# An antibody Fv against a DUF1659 protein, mutation by mutation

We start with an antibody Fv that sets both of its chains against a DUF1659 domain-containing protein from Acidaminococcaceae. The structures and binding effects we will discuss are plausible, but all are computed rather than measured.

Here is the target: MAAVMNVLKRSLNVSIARGEDADGNPVSKTYTYSNVKPDAEPAKMLAAGKALGSLFDNEVTGFVVVERSSLTEE

And here is the starting design: VH: EVQLVQSGAEVKKPGSSVKVSCKASGYTSTVYQLSWVRQAPGQGLEWMGEIGMLIGSIYYAQKFQGRVTITADESTSTAYMELSSLRSEDTAVYYCARLELGENGERYWGQGTLVTVSS VL: NFMLTQPHSVSESPGKTVTISCTRSSGDIHKVFVQWYQQRPGSAPTTVIYRNSNRPSGVPDRFSGSIDSSSNSASLTISGLKTEDEADYYCQSNDMPNHQVVFGGGTKLTVL

Predicted complex (target, then binder):
């Protein structure tokens, strides 16, 4: 059995520190960059995320690639 | 350090399109974003859109959505901005502006391209 | 969406100090870096301040940038004014949720 995964959409999420909530838990705000090339390599996406995070005067707390894909049979 | 050289001035008729090029030379190895910014005679700077050269993300100013197309050719280090359905209000100097990220965050500007739209 | 508001013009004598303000209409100015550009007549803009207060190589230390959270504004300060400082100055920041670059309206500096 052969299955194929086809990337439909890829986004890069950059999370920025935004202090703490009322209970003292760390809070972040996430900024989403859509239409990332489906063949972009992880190292390039990380470099882009760091570059985008450098526009903020707060610390970057994380990067997440969100991918939506279809599954089909060959 | 980075030099941006744009294509020459253009005179266009209303309803036509213009495509301006922006070629980068010199230090070109860093992660950057490339914006297009225009300036009508006697007016301020107006952002049109930008492309993230590393991952291909493209964003446009709402005013220009549907009329502007930004592309890039990594093999020639050249970006393009095409503006369609030209009107006399589109007469302006068009700049490319490259934000070098990762080091000093400095923005470098091309020399500008005058586009004149007249009948 | 927000606007960056600058005074239309400012003037001062050589050797004196001017401050050009840049007020953000909504959202906290201190959360996203502000840049400043100088544009002399007939020329492309050049960066004089990036990331609120940093000077590019070659920009004199008499140029400085600052942020005031209480007035939600950024300021460009030029001390020891020279006639060569006569130019238009633009502040710029980012509307990160909407992925937009935002410029101020510009300030014409005249050195009398």
């Amino acid at each position: 059995m052969a299955a194929v995964m086809n990337v439909l959409k890829r986004s890069l999420n950059v999370s920025i520190a935004r202090g703490e909530d009322a209970d003292g838990n760390p809070v972040s705000k996430t900024y989403t960059y859509s239409n990332v090339k489906p063949d972009a390599e992880p190292a390039k996406m990380l470099a882009a995320g760091k570059a985008l995070g450098s526009l903020f005067d707060n610390e970057v707390t994380g990067f997440v690639v969100v991918e939506r894909s279809s599954l089909t049979e060959e | 350090e980075v030099q941006l050289v744009q294509s020459g001035a253009e005179v266009k008729k209303p309803g036509s399109s213009v495509k301006v090029s922006c070629k980068a030379s010199g230090y070109t190895s860093t992660v950057y974003q490339l914006s297009w910014v225009r300036q009508a005679p006697g007016q301020g700077l107006e952002w049109m859109g930008e492309i993230g050269m590393l991952i291909g993300s493209i964003y446009y100013a709402q005013k220009f959505q549907g009329r502007v197309t930004i592309t890039a050719d990594e093999s020639t280090s050249t970006a393009y901005m095409e503006l369609s359905s030209l009107r006399s209000e589109d007469t302006a100097v068009y700049y490319c502006a490259r934000l070098e990220l990762g080091e000093n965050g400095e923005r470098y500007w091309g020399q500008g391209t005058l586009v004149t739209v007249s009948s | 969406n927000f606007m960056l508001t600058q005074p239309h013009s400012v003037s001062e004598s050589p050797g004196k100090t001017v401050t050009i303000s840049c007020t953000r209409s909504s959202g906290d100015i201190h959360k996203v870096f502000v840049q400043w550009y100088q544009q002399r007549p007939g020329s492309a803009p050049t960066t004089v301040i990036y990331r609120n207060s940093n000077r590019p190589s070659g920009v004199p230390d008499r140029f400085s940038g600052s942020i005031d959270s209480s007035s939600n504004s950024a300021s460009l300060t030029i001390s020891g004014l020279k006639t060569e400082d006569e130019a238009d100055y633009y502040c710029q920041s980012n509307d990160m949720p909407n992925h937009q670059v935002v410029f101020g309206g510009g300030t014409k500096l005249t050195v009398l």

H: and L: mark the binder's heavy and light chains, and unprefixed residues are the target's. Numbering runs sequentially along each chain.

On the heavy side, H:V31, H:L54 and H:L101 lean on the target's helical surface, while H:I55 makes a backbone hydrogen bond with K37. On the light side, CDR-L1 covers S54 through D57, where helix gives way to loop, and CDR-L3 meets the strand from Y31 to Y33.

## Round 1: L:P97D

In CDR-L3, a proline resting against Y31 becomes aspartate. Relative to the starting design, L:P97D makes the predicted interaction stronger, so we keep it. The aspartate trades the Y31 contact for a salt bridge with K29, which probably explains the gain.

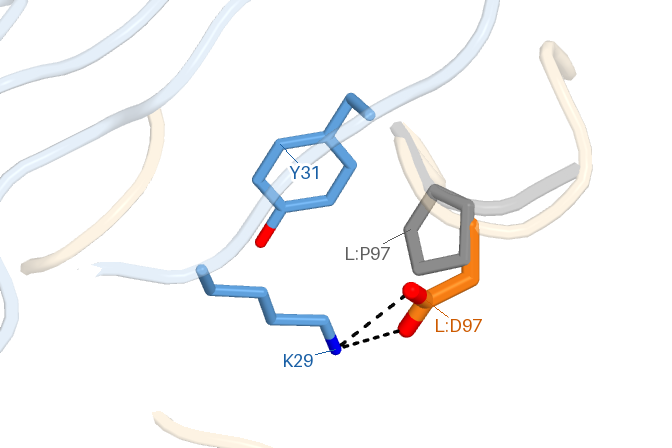
L:P97D beside K29 and Y31, with the old side chain gray, the new one orange and target residues blue. Each close-up shows one of several predicted models, with close polar atoms joined by dashes; the description keeps to bonds found in a majority of the models.

## Round 2: L:F33Y

L:F33, in CDR-L1, lies across S54, L55, F56 and D57 and bonds backbone to backbone with L55. The L:F33Y form is predicted to grip about as tightly, so phenylalanine stays. Tyrosine makes the same contacts, and its hydroxyl apparently adds little.

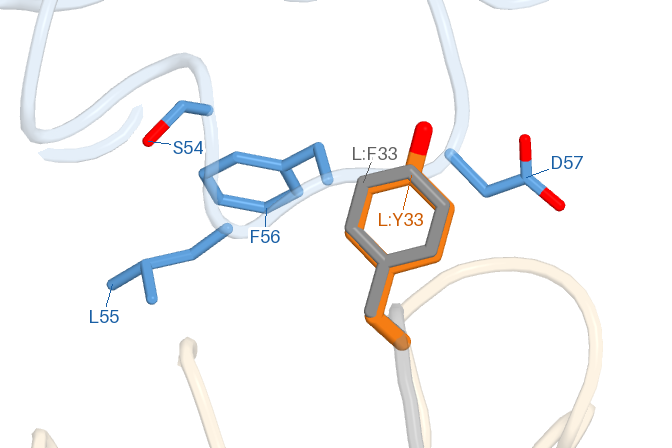
L:F33Y with target residues S54, L55, F56 and D57.

## Round 3: H:S57V and L:K31E

Now we change H:S57 in CDR-H2, which grazes S34, and L:K31 in CDR-L1, which holds its positive charge against the positive R18. Note that H:S57V with L:K31E improves predicted affinity, and both go forward.

The valine settles against V36. The glutamate forms a salt bridge with R18 and a hydrogen bond to Y31, keeping the backbone bond to D57. Turning repulsion into attraction is a likely benefit, but we cannot separate the two mutations.

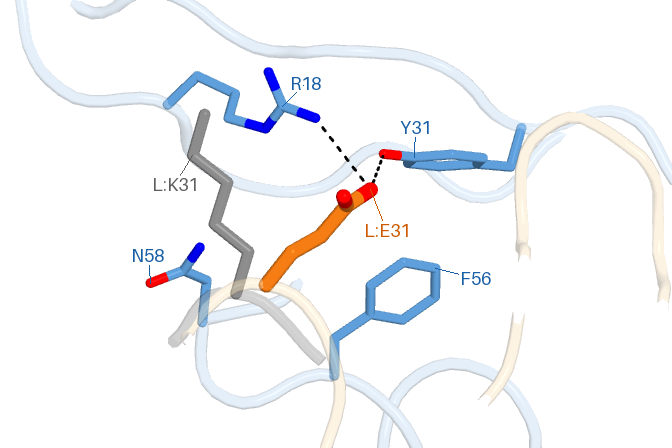
L:K31E among target residues R18, Y31, F56 and N58.

## Round 4: H:V31T

In CDR-H1, H:V31 touches the helix at A51. Carrying H:V31T, the binder forms a modelled interaction that roughly matches the best design so far, and we retain valine. Threonine still touches A51, presumably because the two side chains share a shape.

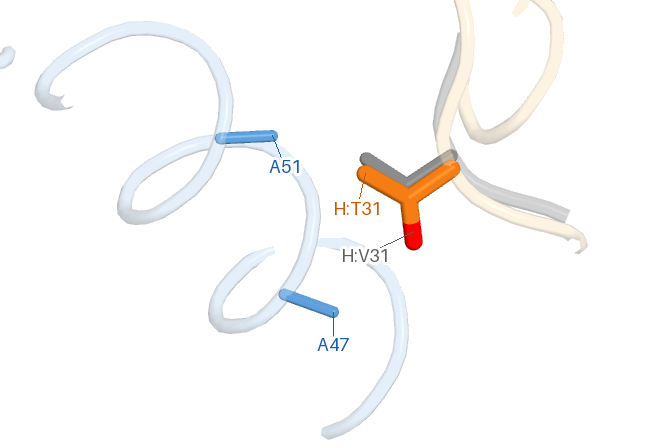
H:V31T near target residues A47 and A51.

## Round 5: L:F33Y

We return to the ring covering S54 through D57, now with L:E31 nearby. Relative to the best design so far, L:F33Y makes the computed interaction neither stronger nor weaker, and we set it aside. The contacts are unchanged, suggesting the hydroxyl has no useful partner.

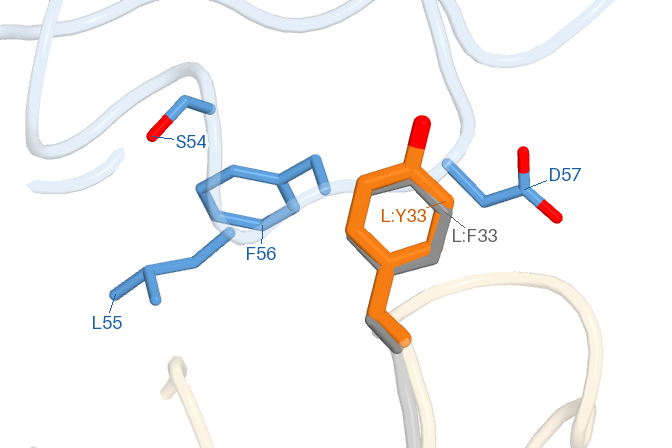
L:F33Y against the target's S54 through D57.

## Round 6: H:Y59L

H:Y59, in CDR-H2, leans on Y33 and hydrogen-bonds to the backbone of S34. The H:Y59L form is expected to hold the target about as tightly, so tyrosine remains. Leucine makes no lasting contact, which suggests those interactions contribute little overall.

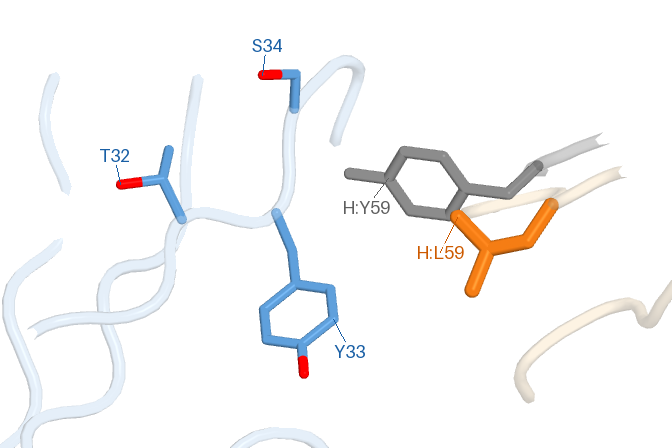
H:Y59L beside target residues T32, Y33 and S34.

## Round 7: H:V57I and H:Y59N

Here we alter both H:V57, against V36, and H:Y59, against Y33 and S34. Note that H:V57I with H:Y59N leaves predicted affinity about as it is, and neither is kept. Isoleucine contacts Y33 instead of V36, while asparagine disengages. Again the tyrosine looks dispensable.

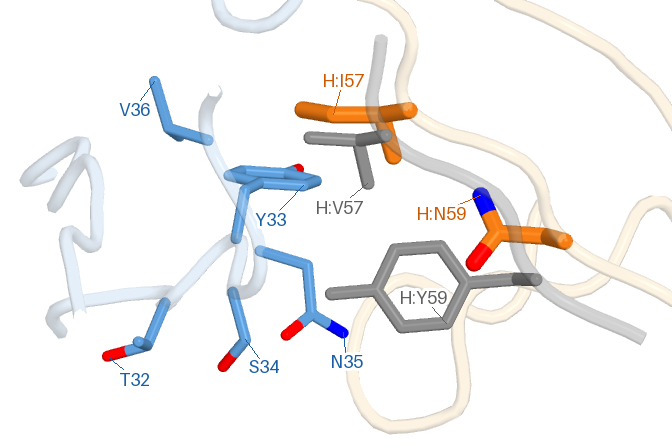
H:V57I and H:Y59N along the target's T32 through V36.

## Round 8: H:E100D and L:F33H

H:E100, in CDR-H3, has no regular partner on the target, whereas L:F33 spans S54 through D57. Carrying H:E100D and L:F33H, the binder forms a predicted interaction on a par with the best design so far, which stands.

The aspartate is also unengaged. Histidine keeps the contacts from L55 through D57 and hydrogen-bonds to the backbones of S54 and F56, so a polar ring seems able to serve here.

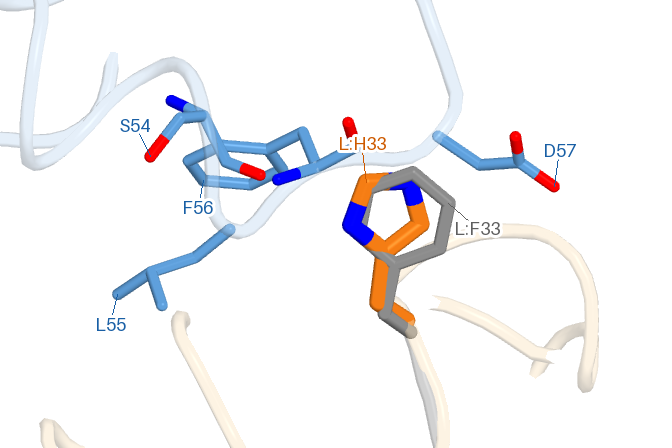
L:F33H with target residues S54, L55, F56 and D57.

## Round 9: H:G52L and L:H30S

H:G52, in CDR-H2, makes no persistent contact, and L:H30, in CDR-L1, only brushes D57. Relative to the best design so far, H:G52L and L:H30S make the modelled interaction stronger, and we adopt both.

The new leucine reaches the target's own L52, although H:L54 loses a contact with A47. The serine skims D57 and N58. Added hydrophobic burial may explain the gain, but neither mutation is tested alone.

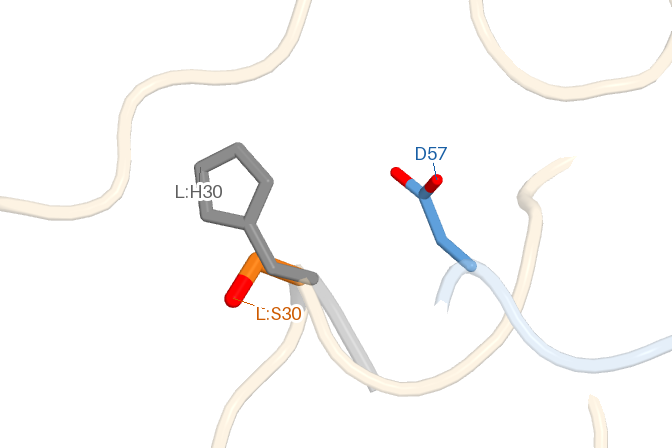
L:H30S beside target residue D57.

## Round 10: L:F33Y

In this new background, L:F33 still lies over S54 through D57. The L:F33Y form grips just about as tightly in the prediction and is not retained. Its contacts mirror phenylalanine's, so the shared ring probably does the work.

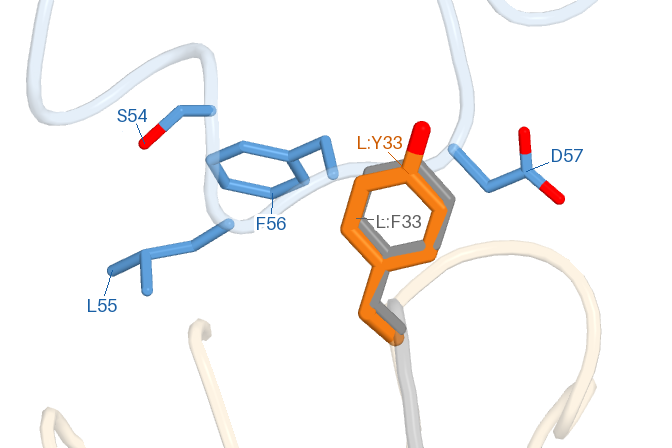
L:F33Y over the target's S54 through D57.

## Round 11: H:V31Y and L:F33V

Next we enlarge H:V31, which touches A51, and shrink L:F33, which covers S54 through D57. Note that H:V31Y with L:F33V weakens predicted affinity, so we drop both.

Tyrosine meets A47 instead of A51, and valine holds only L55. Elsewhere, H:L54 leaves K44 and H:Y59 loses its S34 bond, while contacts with Y31 and Y33 appear. Losing the broad ring is a plausible cost, though the bulky tyrosine may share the blame.

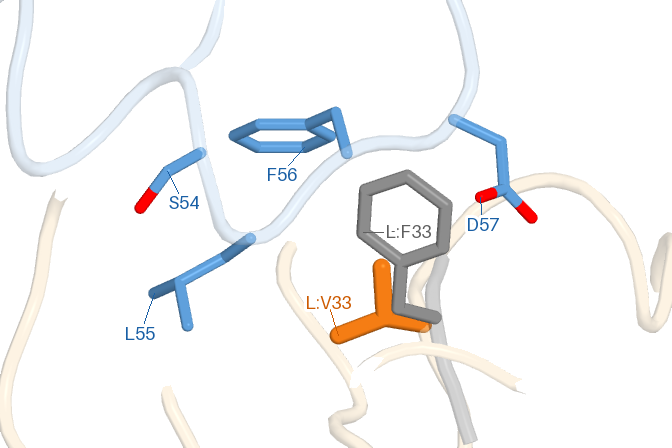
L:F33V with target residues S54, L55, F56 and D57.

## Round 12: H:I55F and H:Y59H

In CDR-H2, H:I55 nestles among V36, M45 and A48, while H:Y59 bonds to the S34 backbone. Carrying H:I55F and H:Y59H, the binder forms a predicted interaction far weaker than that of the best design so far. Neither goes forward.

Phenylalanine adds contacts with L12 and L52, but H:L52 shifts from the target's L52 to Y33. Histidine touches Y33 without the S34 bond. Since earlier H:Y59 replacements are tolerated, crowding by phenylalanine is the likelier cause, though unproven. More contacts need not mean a better fit.

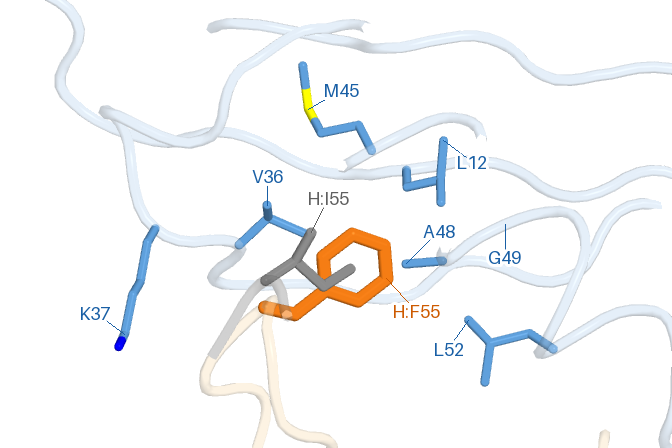
H:I55F among target residues L12, V36, K37, M45, A48 and L52.

## Round 13: H:V57W and L:R51N

H:V57 sits against Y33 and V36, and L:R51, in CDR-L2, just reaches S54. Relative to the best design so far, H:V57W and L:R51N make the computed interaction weaker, and we discard them.

Tryptophan extends to L12 and L52 and bonds to the S34 backbone, but H:I55 loses V36, M45 and its K37 bond. The large ring may be displacing its neighbor. The asparagine loses touch with the target, which could also matter.

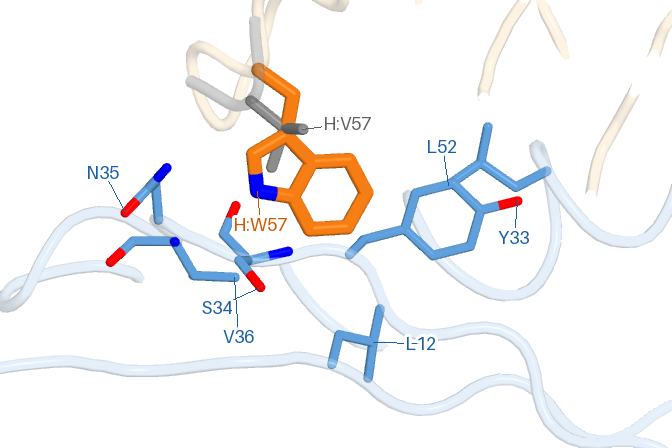
H:V57W among target residues L12, Y33, S34, V36 and L52.

## Round 14: H:V57I and L:F33L

We revisit H:V57, on Y33 and V36, and L:F33, on S54 through D57. The form with H:V57I and L:F33L is predicted to grip less tightly, so we keep neither.

Isoleucine preserves valine's contacts, but leucine misses S54. Despite some new contacts elsewhere, H:L101 leaves L55 and L:N52 loses its hydrogen bond to D57. Perhaps a flat ring helps organize this patch, although the leucine's effect is not isolated.

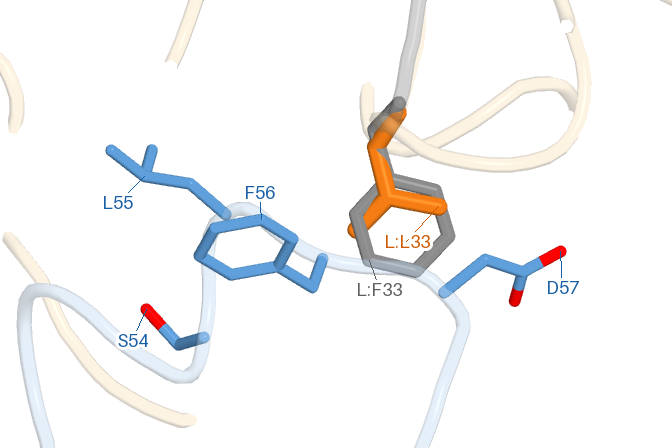
L:F33L beside the target's S54 through D57.

## Round 15: H:M53P

In CDR-H2, a methionine with no stable hold on the target becomes proline. Note that H:M53P improves predicted affinity, so it goes forward. The backbone here now hydrogen-bonds to K37. Proline restricts backbone motion and may steady the loop in a shape suited to that bond.

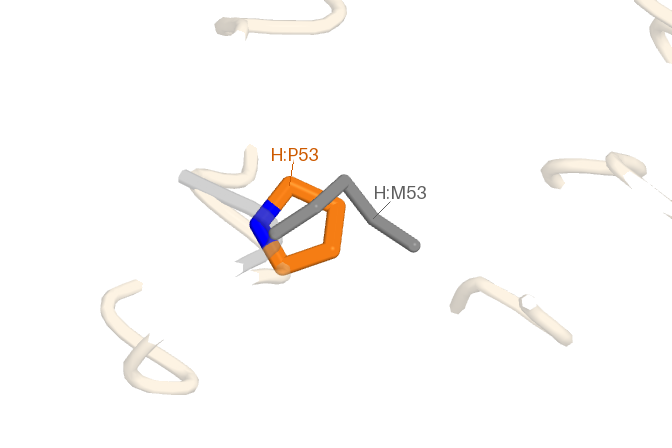
H:M53P, with no target residue close enough to be drawn.

## Round 16: H:P53I and L:H99P

H:P53 makes that K37 bond, while L:H99, in CDR-L3, bonds to the T32 backbone and rests on Y33. Carrying H:P53I and L:H99P, the binder forms a modelled interaction weaker than that of the best design so far, and both are dropped.

The new residues merely graze K37 and Y33, respectively, and H:Y59 replaces H:V57 against Y33. Both hydrogen bonds are gone, and either loss could be responsible.

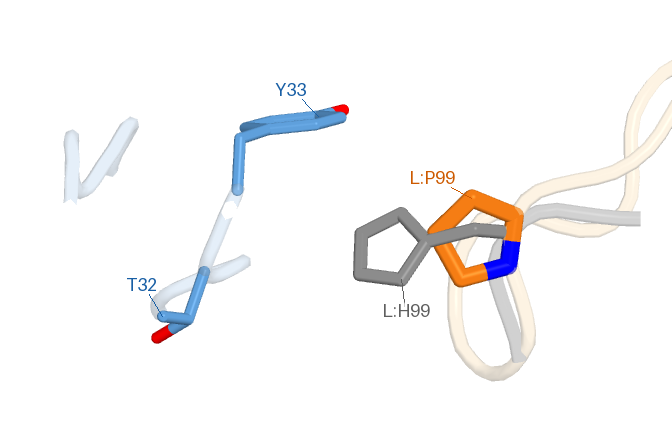
L:H99P beside target residues T32 and Y33.

## Round 17: L:S30D

L:S30, in light contact with D57, becomes aspartate. Relative to the best design so far, L:S30D makes the predicted interaction neither stronger nor weaker, so serine stays. Aspartate only skirts D57 and N58, probably too loosely for its charge to matter.

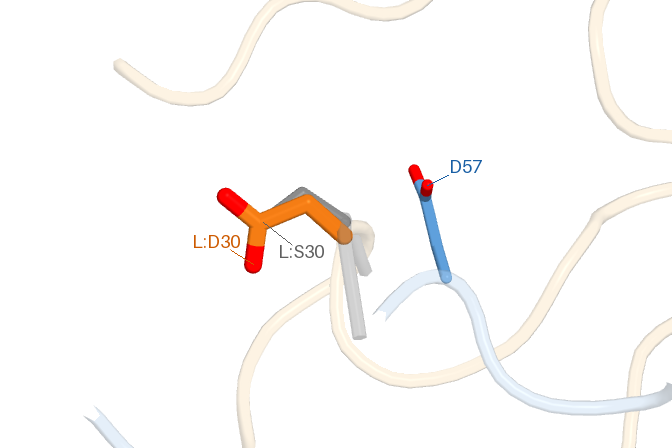
L:S30D near target residue D57.

## What this target wants from a binder

The best design overall carries H:G52L, H:M53P, H:S57V, L:H30S, L:K31E and L:P97D. Its predicted binding is far better than the starting design's, and its interface is modelled with confidence.

Here is its sequence: VH: EVQLVQSGAEVKKPGSSVKVSCKASGYTSTVYQLSWVRQAPGQGLEWMGEILPLIGVIYYAQKFQGRVTITADESTSTAYMELSSLRSEDTAVYYCARLELGENGERYWGQGTLVTVSS VL: NFMLTQPHSVSESPGKTVTISCTRSSGDISEVFVQWYQQRPGSAPTTVIYRNSNRPSGVPDRFSGSIDSSSNSASLTISGLKTEDEADYYCQSNDMDNHQVVFGGGTKLTVL

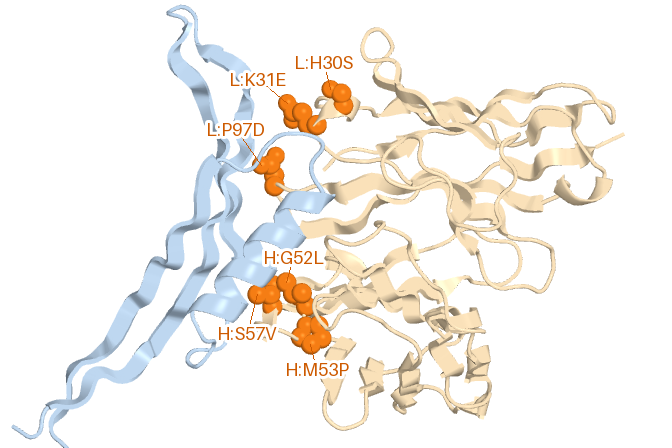
The final complex, with the target pale blue, the binder pale orange and side chains that differ from the start as orange spheres.

On the light chain, the predictions favor acidic residues, L:E31 and L:D97, opposite R18 and K29. They favor a flat ring at L:33, where phenylalanine, tyrosine and histidine all appear to serve. Around it, L:V32 and L:M96 supply hydrophobic contact with F56, and L:H99 bonds to the strand at T32.

On the heavy chain, they favor moderately sized hydrophobic residues, H:L52, H:I55 and H:V57, against the patch formed by Y33, V36, M45, A48 and L52. H:P53 and H:I55 provide backbone bonds to K37, and H:L101 covers A51 and L55. H:59 and L:30 look more forgiving, and H:31 accepts threonine.

The predictions argue against large aromatics at H:55 or H:57, aliphatic replacements at L:33, and giving up the bonds made by H:P53 and L:H99. Each of those warnings comes from paired mutations, so take them as likely rather than settled.